# Mutating a minibinder against an Anaeromyxobacter sigma-70 domain protein

The target is an RNA polymerase sigma-70 region 2 domain-containing protein from Anaeromyxobacter.

Target sequence: MSLDAQVTELLARGQRDEAATRVLEALGPEVLGYLRAVLRDEGEAGDAFSHFAESVWRGLPGFRGDSTVRTWCYGIAWRCAVSLRREPRHRRGERLGSTLASQLAGRIFATTAVERERQAVALERLRATLDPEEQTLLTLRLDRRLSWSEVADVLASDAPARPDEAALRKRFERLKAKLADAAREEGLVP

Starting binder: MTVKEAKQVLKEYVDGDDGSVSFEKAKEAVKVLFKEYPNAKFLKLAAKNPTEGDVNQAAALMGQ

Predicted starting complex, target first:
């Protein structure tokens, strides 16, 4: 049974806590990896991930299935990352609204390894210079294999308008060219 | 497949939404490129122990 089907069934039975548990166990590690890539600070990534878990728990009763649970989660994660960067003082006084969400977030954060040892130093330096939208585009398209429509939906979650898919493709081409140039300079590719 | 064909396969793998290029075909394209460029350090990593992430990254760098 797919995650989406499990979540739909649990919500139909009024089981918000179990639905949140299923989502966070299934998607938590990959969303944390995404937040680490975007924020590049363990303290900020942990804070954003706790807010993400709380938002998943709070938002699940209103989830209508207009997207996959996975895409919906990345929309929440994107908003959490943007909010943290926009209002830095929020990271000092955050209060969680759900003990379940807080405990799950803490366990996932503590048990999910940082996975950057396989990247070349040149590529790591280039990725560190990307702004949050560029890093989101790179991670979601390349590492998570979301469709262009799904990437646009994620980015629309914290924007006045949904981004044009053709513009996203063009921006991604430029990112690929920058990565390829850096890799070539370091002798990683011809 | 040729080197030119391998690069096109990887371009379609990264740019396409429809799954017309499978992960297995993308892996074969990476191996073709590694065979042609055996001193390229990143291709060696991606060809030797190809996780999905390694193939995706190689495809982004070489799929032109």

Every structure and outcome here is a computer prediction, with no laboratory measurement behind it.

## Mutant 1

In the model, does changing binder glutamine 64 to tyrosine tighten or loosen the complex?

Result: It loosens the modelled complex. Gln64 only grazes target Arg184, whereas Tyr64 makes a backbone hydrogen bond to target Lys176. Binder Glu52 and Asn56 also engage target Arg145. However, binder Lys11 loses its salt bridge to target Glu173 and binder Val14 leaves target Phe172, losses that may outweigh the gains.

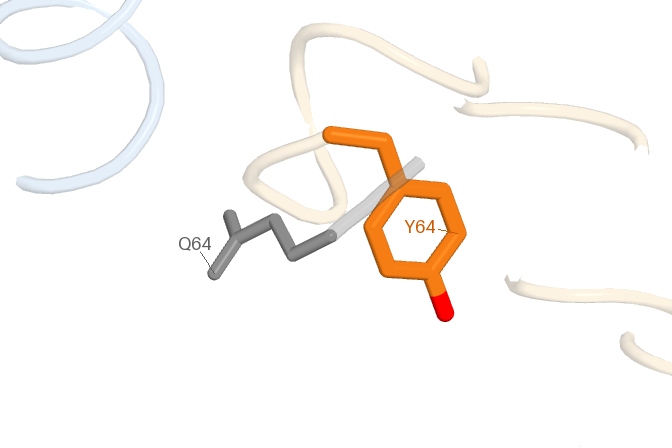
Glutamine 64 (gray, overlaid on the new pose) to tyrosine (orange), with no target residue (blue in these close-ups) near enough to draw. In every panel, a dashed line is a polar contact in that particular model; the text counts only contacts that most of the models share.

## Mutant 2

What does binder phenylalanine 42 to isoleucine do to predicted affinity?

Result: It raises it. In helix 3, Phe42 packs against target Leu188 and shares a backbone hydrogen bond with it. Ile42 gives up that bond but touches both Leu188 and Val189, while binder Val14 gains target Leu142. The branched side chain probably fits this hydrophobic loop better. This mutant becomes the parent.

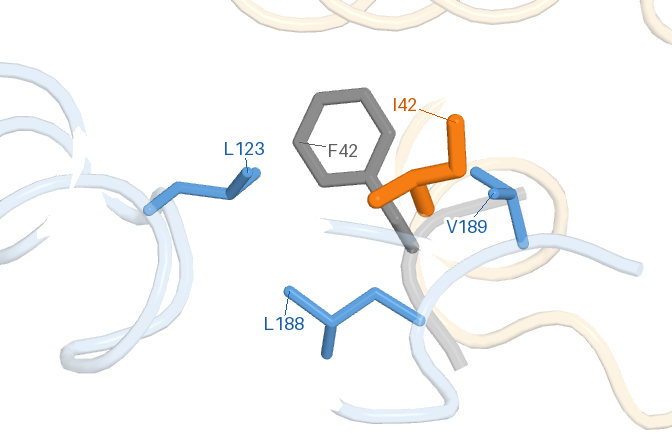
Phenylalanine 42 to isoleucine, with target Leu123, Leu188 and Val189.

## Mutant 3

Is binder leucine 33 to glutamine positive, negative or null for predicted affinity?

Result: Strongly negative, most likely. Leu33, in helix 2, has no lasting target contact, yet the mutant cannot be placed reliably on the target. Perhaps the leucine supports the binder's own fold, where a polar amide would fit poorly.

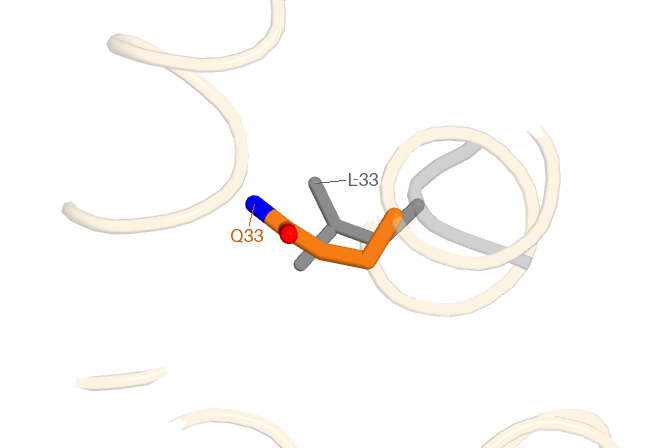
Leucine 33 to glutamine, overlaid on the parent's pose, with no target residue near enough to draw.

## Mutant 4

Does binder tyrosine 13 to glutamate tighten or loosen the modelled complex?

Result: It loosens it greatly. This helix 1 position keeps its backbone hydrogen bond to target Arg145 but stops packing against it, and the glutamate forms no salt bridge in return. Elsewhere, binder Asp54 loses target Arg118 while two other contacts appear. These shifts do not readily explain so large a drop.

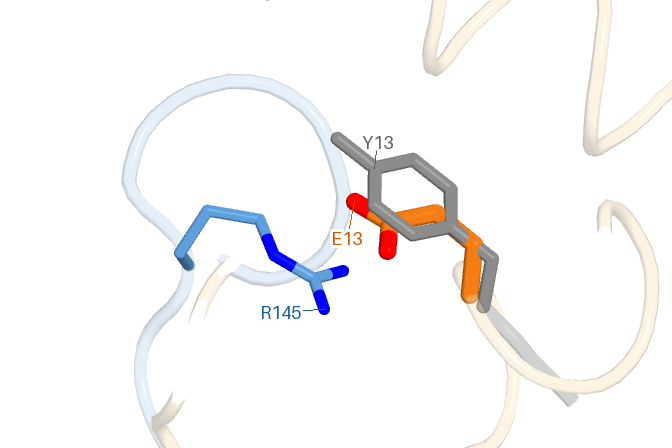
Tyrosine 13 to glutamate, with target Arg145.

## Mutant 5

How does binder lysine 11 to aspartate affect predicted affinity?

Result: It lowers it. Lys11, in helix 1, forms a salt bridge with target Glu173 while lying near the like-charged Lys176. Aspartate reverses both relationships. The trade may be uneven because binder Asp15 already pairs with Lys176 and already puts negative charge near Glu173.

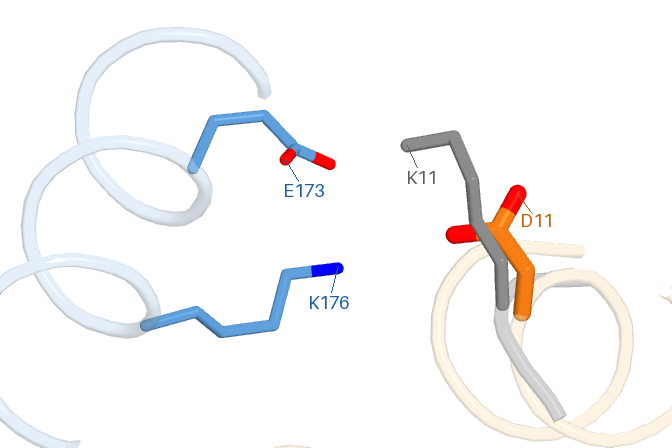
Lysine 11 to aspartate, with target Glu173 and Lys176.

## Mutant 6

Would you rate binder aspartate 17 to glutamate positive, negative or null for predicted affinity?

Result: Null, most likely. From the loop after helix 1, Asp17 pairs with target Arg141, touches Ser147 and hydrogen-bonds to the Trp148 backbone. The longer glutamate pairs with target Arg169 instead and rests against Ser147 and Trp148. One salt bridge apparently substitutes for the other. The parent keeps aspartate.

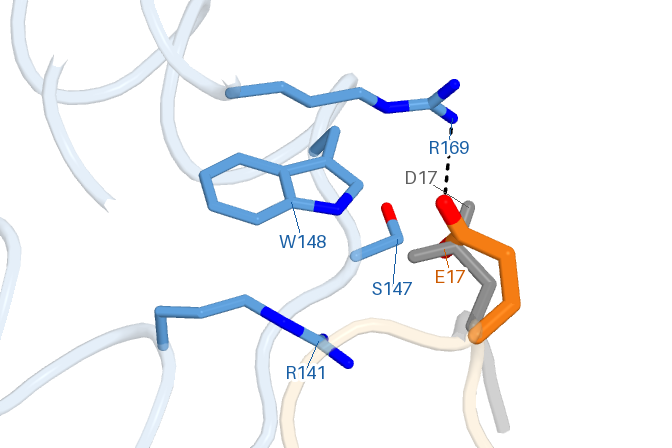
Aspartate 17 to glutamate, with target Arg141, Ser147, Trp148 and Arg169.

## Mutant 7

In the model, does binder valine 14 to alanine tighten or loosen the complex?

Result: It loosens the modelled complex. The backbone hydrogen bond to target Arg141 survives, but packing against target Leu142 and Phe172 disappears. A lone methyl group seems too small to reach these hydrophobic residues from helix 1.

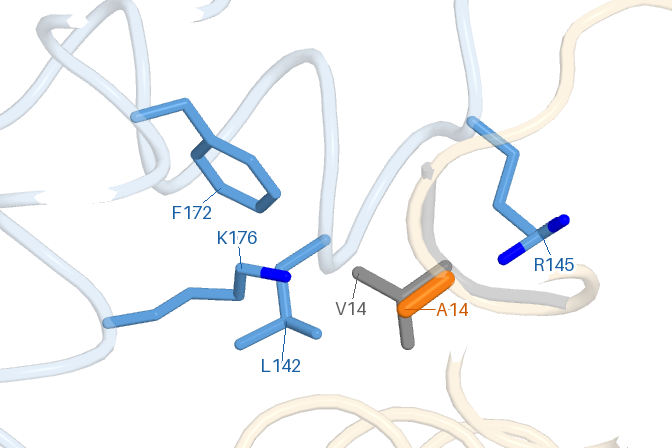
Valine 14 to alanine, with target Leu142, Arg145, Phe172 and Lys176.

## Mutant 8

What do binder tyrosine 37 to glutamate and leucine 61 to alanine together do to predicted affinity?

Result: They lower it sharply, leaving no dependable binding pose. In the parent, the loop residue Tyr37 rests on target Pro190, and Leu61 in helix 4 nestles among target Leu123, Leu179, Ala180, Ala183 and Val189. Losing hydrophobic packing is a plausible cause, though neither mutation can be blamed individually.

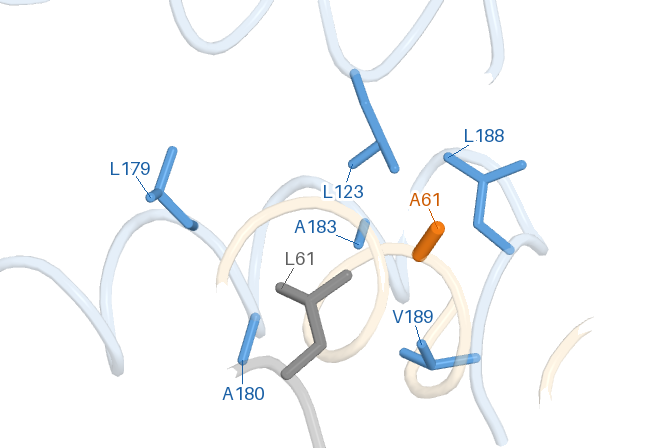
Leucine 61 to alanine, overlaid on the parent's pose, with target Leu123, Leu179, Ala180, Ala183, Leu188 and Val189.

## Mutant 9

Are binder aspartate 54 to glutamate and alanine 60 to glutamate, together, positive, negative or null for predicted affinity?

Result: Strongly negative, most likely. Both lie in helix 4. Position 54 loses its salt bridge to target Arg118. Ala60 touches target Leu142, whereas Glu60 pairs with target Arg127 but presses a charge against Leu138 and Leu142. Binder Lys11 also loses target Glu173. Burying a carboxylate among leucines may be costly, but the pair does not isolate that effect.

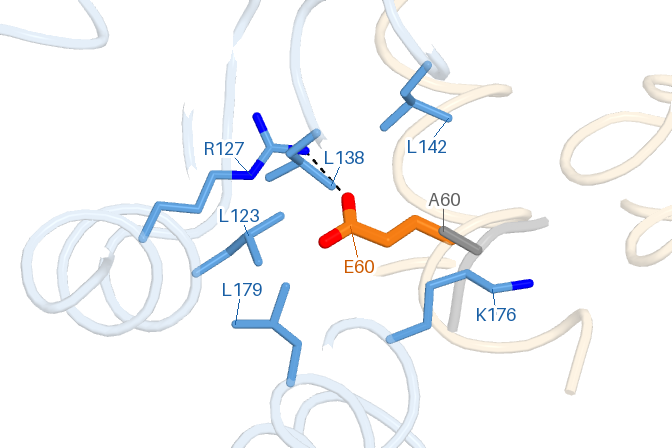
Alanine 60 to glutamate, with target Leu123, Arg127, Leu138, Leu142, Lys176 and Leu179.

## Mutant 10

Do binder lysine 41 to valine and isoleucine 42 to valine tighten or loosen the modelled complex?

Result: They loosen it. Both valines make backbone hydrogen bonds with target Leu188, and Val41 packs against it as Lys41 does in the parent. Val42 keeps target Val189 but loses its packing on Leu188. The shorter side chain may fill the space less well, although the mutation at 41 could also be responsible.

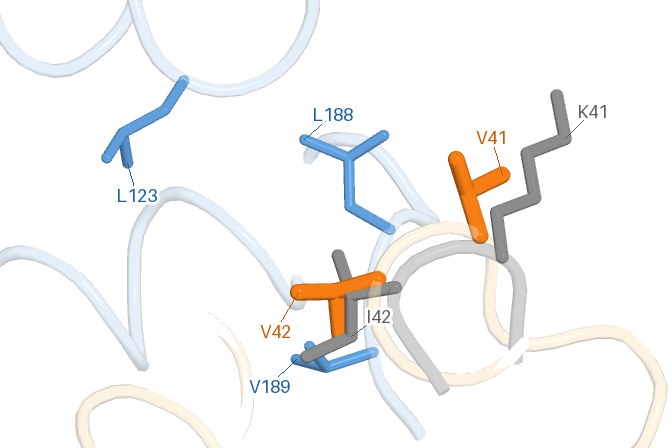
Lysine 41 and isoleucine 42 to valine, with target Leu123, Leu188 and Val189.

## Mutant 11

What does binder glycine 16 to alanine do to predicted affinity?

Result: It leaves it about the same. This loop position keeps its backbone hydrogen bond to target Arg141, although binder Asp15 and Asp17 lose their links to that arginine. The contacts do not explain why this costs so little. The parent keeps glycine.

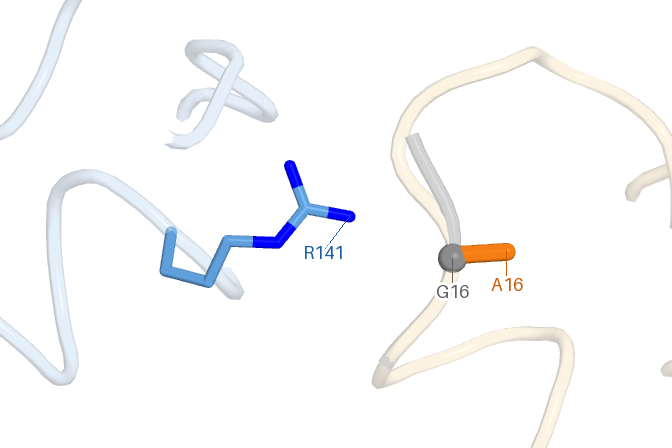
Glycine 16 to alanine, with target Arg141.

## Mutant 12

Is binder aspartate 17 to serine positive, negative or null for predicted affinity?

Result: Negative, most likely. Aspartate's contacts with target Arg141, Ser147 and Trp148 vanish, and serine finds no stable replacement. Since glutamate is tolerated, a carboxylate probably matters more here than exact length.

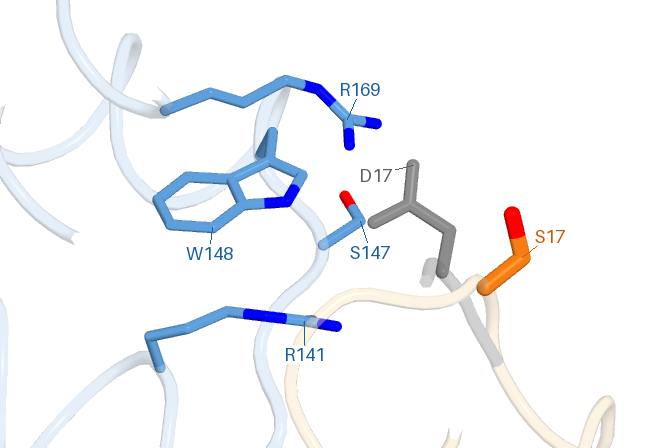
Aspartate 17 to serine, with target Arg141, Ser147, Trp148 and Arg169.

## Mutant 13

Does binder aspartate 17 to tyrosine tighten or loosen the modelled complex?

Result: It loosens it. Tyrosine lies against target Arg145 but makes none of aspartate's contacts. Neither a small nor a large neutral residue matches the two acids, suggesting that this arginine-rich patch prefers negative charge.

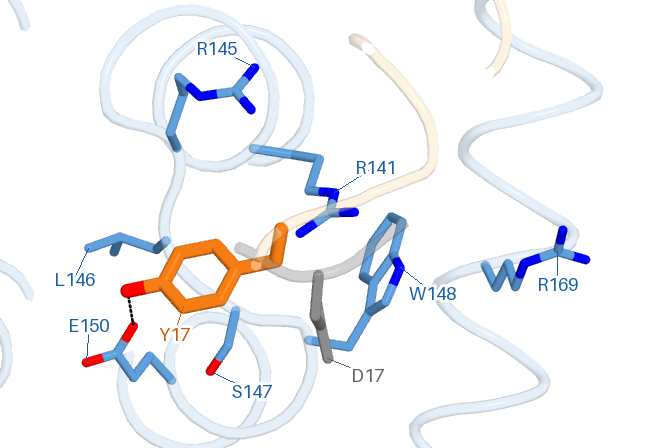
Aspartate 17 to tyrosine, with target residues including Arg141, Arg145, Trp148 and Arg169.

## Mutant 14

How does binder tyrosine 13 to arginine affect predicted affinity?

Result: It leaves it roughly unchanged. Arg13 retains the backbone hydrogen bond to target Arg145, but loses the packing and brings like charges together. The ring therefore seems dispensable. Glutamate may fail here because the binder is already acidic nearby, though the target contacts do not settle this. The parent keeps tyrosine.

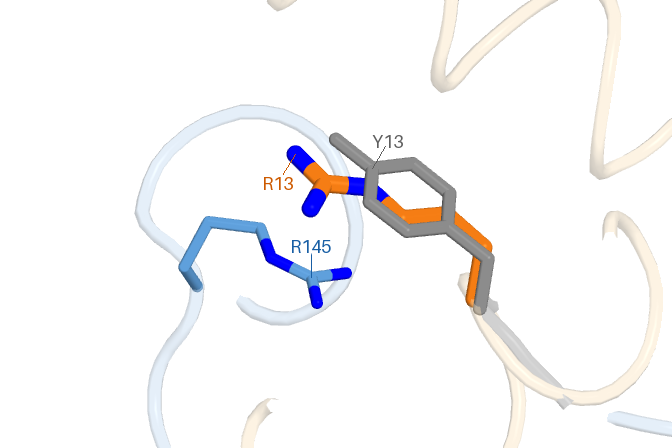
Tyrosine 13 to arginine, with target Arg145.

## Mutant 15

Are binder lysine 25 to glutamine and aspartate 54 to isoleucine, together, positive, negative or null for predicted affinity?

Result: Positive, most likely. Position 25, in helix 2, has no persistent target contact in either form. Ile54 gives up the salt bridge to target Arg118 and only brushes Glu117, while binder Ala40 replaces Ile42 against target Val189. The bridge appears expendable, but the contacts do not explain the gain or credit either mutation. Both pass into the new parent.

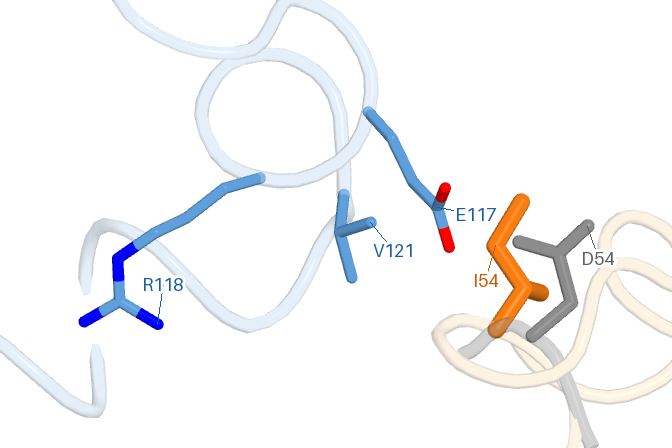
Aspartate 54 to isoleucine, with target Glu117, Arg118 and Val121.

## Mutant 16

In the model, does binder glutamine 57 to tryptophan tighten or loosen the complex?

Result: It tightens the modelled complex. From helix 4, Gln57 packs only against target Leu123. Trp57 also reaches Leu126, Arg127, Leu138, Leu142 and Leu179, so its broad ring probably fills a leucine-lined pocket that glutamine leaves largely empty. Binder Lys41 adds hydrogen bonds to the backbone of target Glu186 and Gly187. The mutation is kept.

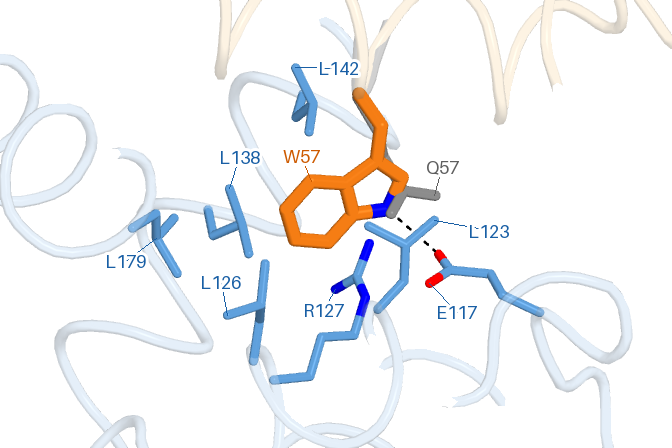
Glutamine 57 to tryptophan, with target Glu117, Leu123, Leu126, Arg127, Leu138, Leu142 and Leu179.

## What the predictions favor

The best design is mutant 16, carrying Gln25, Ile42, Ile54 and Trp57. Its modelled interface is confident, and it is predicted to bind far better than the starting binder.

Final binder: MTVKEAKQVLKEYVDGDDGSVSFEQAKEAVKVLFKEYPNAKILKLAAKNPTEGIVNWAAALMGQ

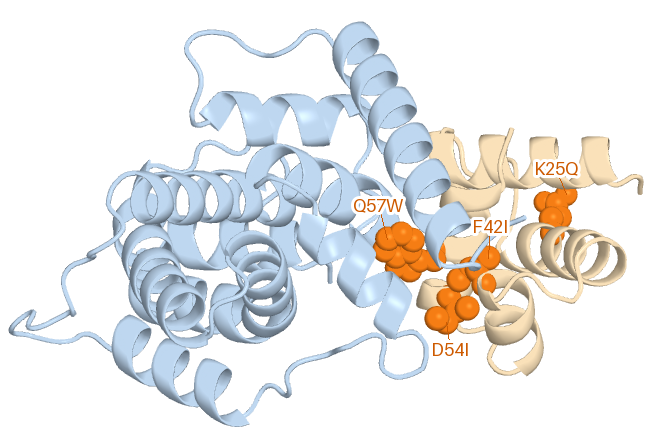
The final complex, with the target pale blue, the binder pale orange and the mutated side chains as orange spheres.

The predictions favor hydrophobic side chains sized to the target's surface: tryptophan at binder position 57 in the leucine pocket, isoleucine at 42 against target Leu188, and valine at 14 against target Leu142 and Phe172. Binder Tyr37 and Leu61, changed only together, appear worth keeping beside target Pro190 and Leu179.

Among charges, they favor lysine at binder position 11 facing target Glu173, and an acid at 17 near target Arg141 and Arg169. Binder position 13 accepts tyrosine or arginine, and 54 needs no salt bridge.

They disfavor acids at binder positions 11 and 13, alanine at 14, serine or tyrosine at 17, glutamine at 33 and tyrosine at 64. Paired mutations also caution against valines at 41 and 42, and glutamates at 54 and 60.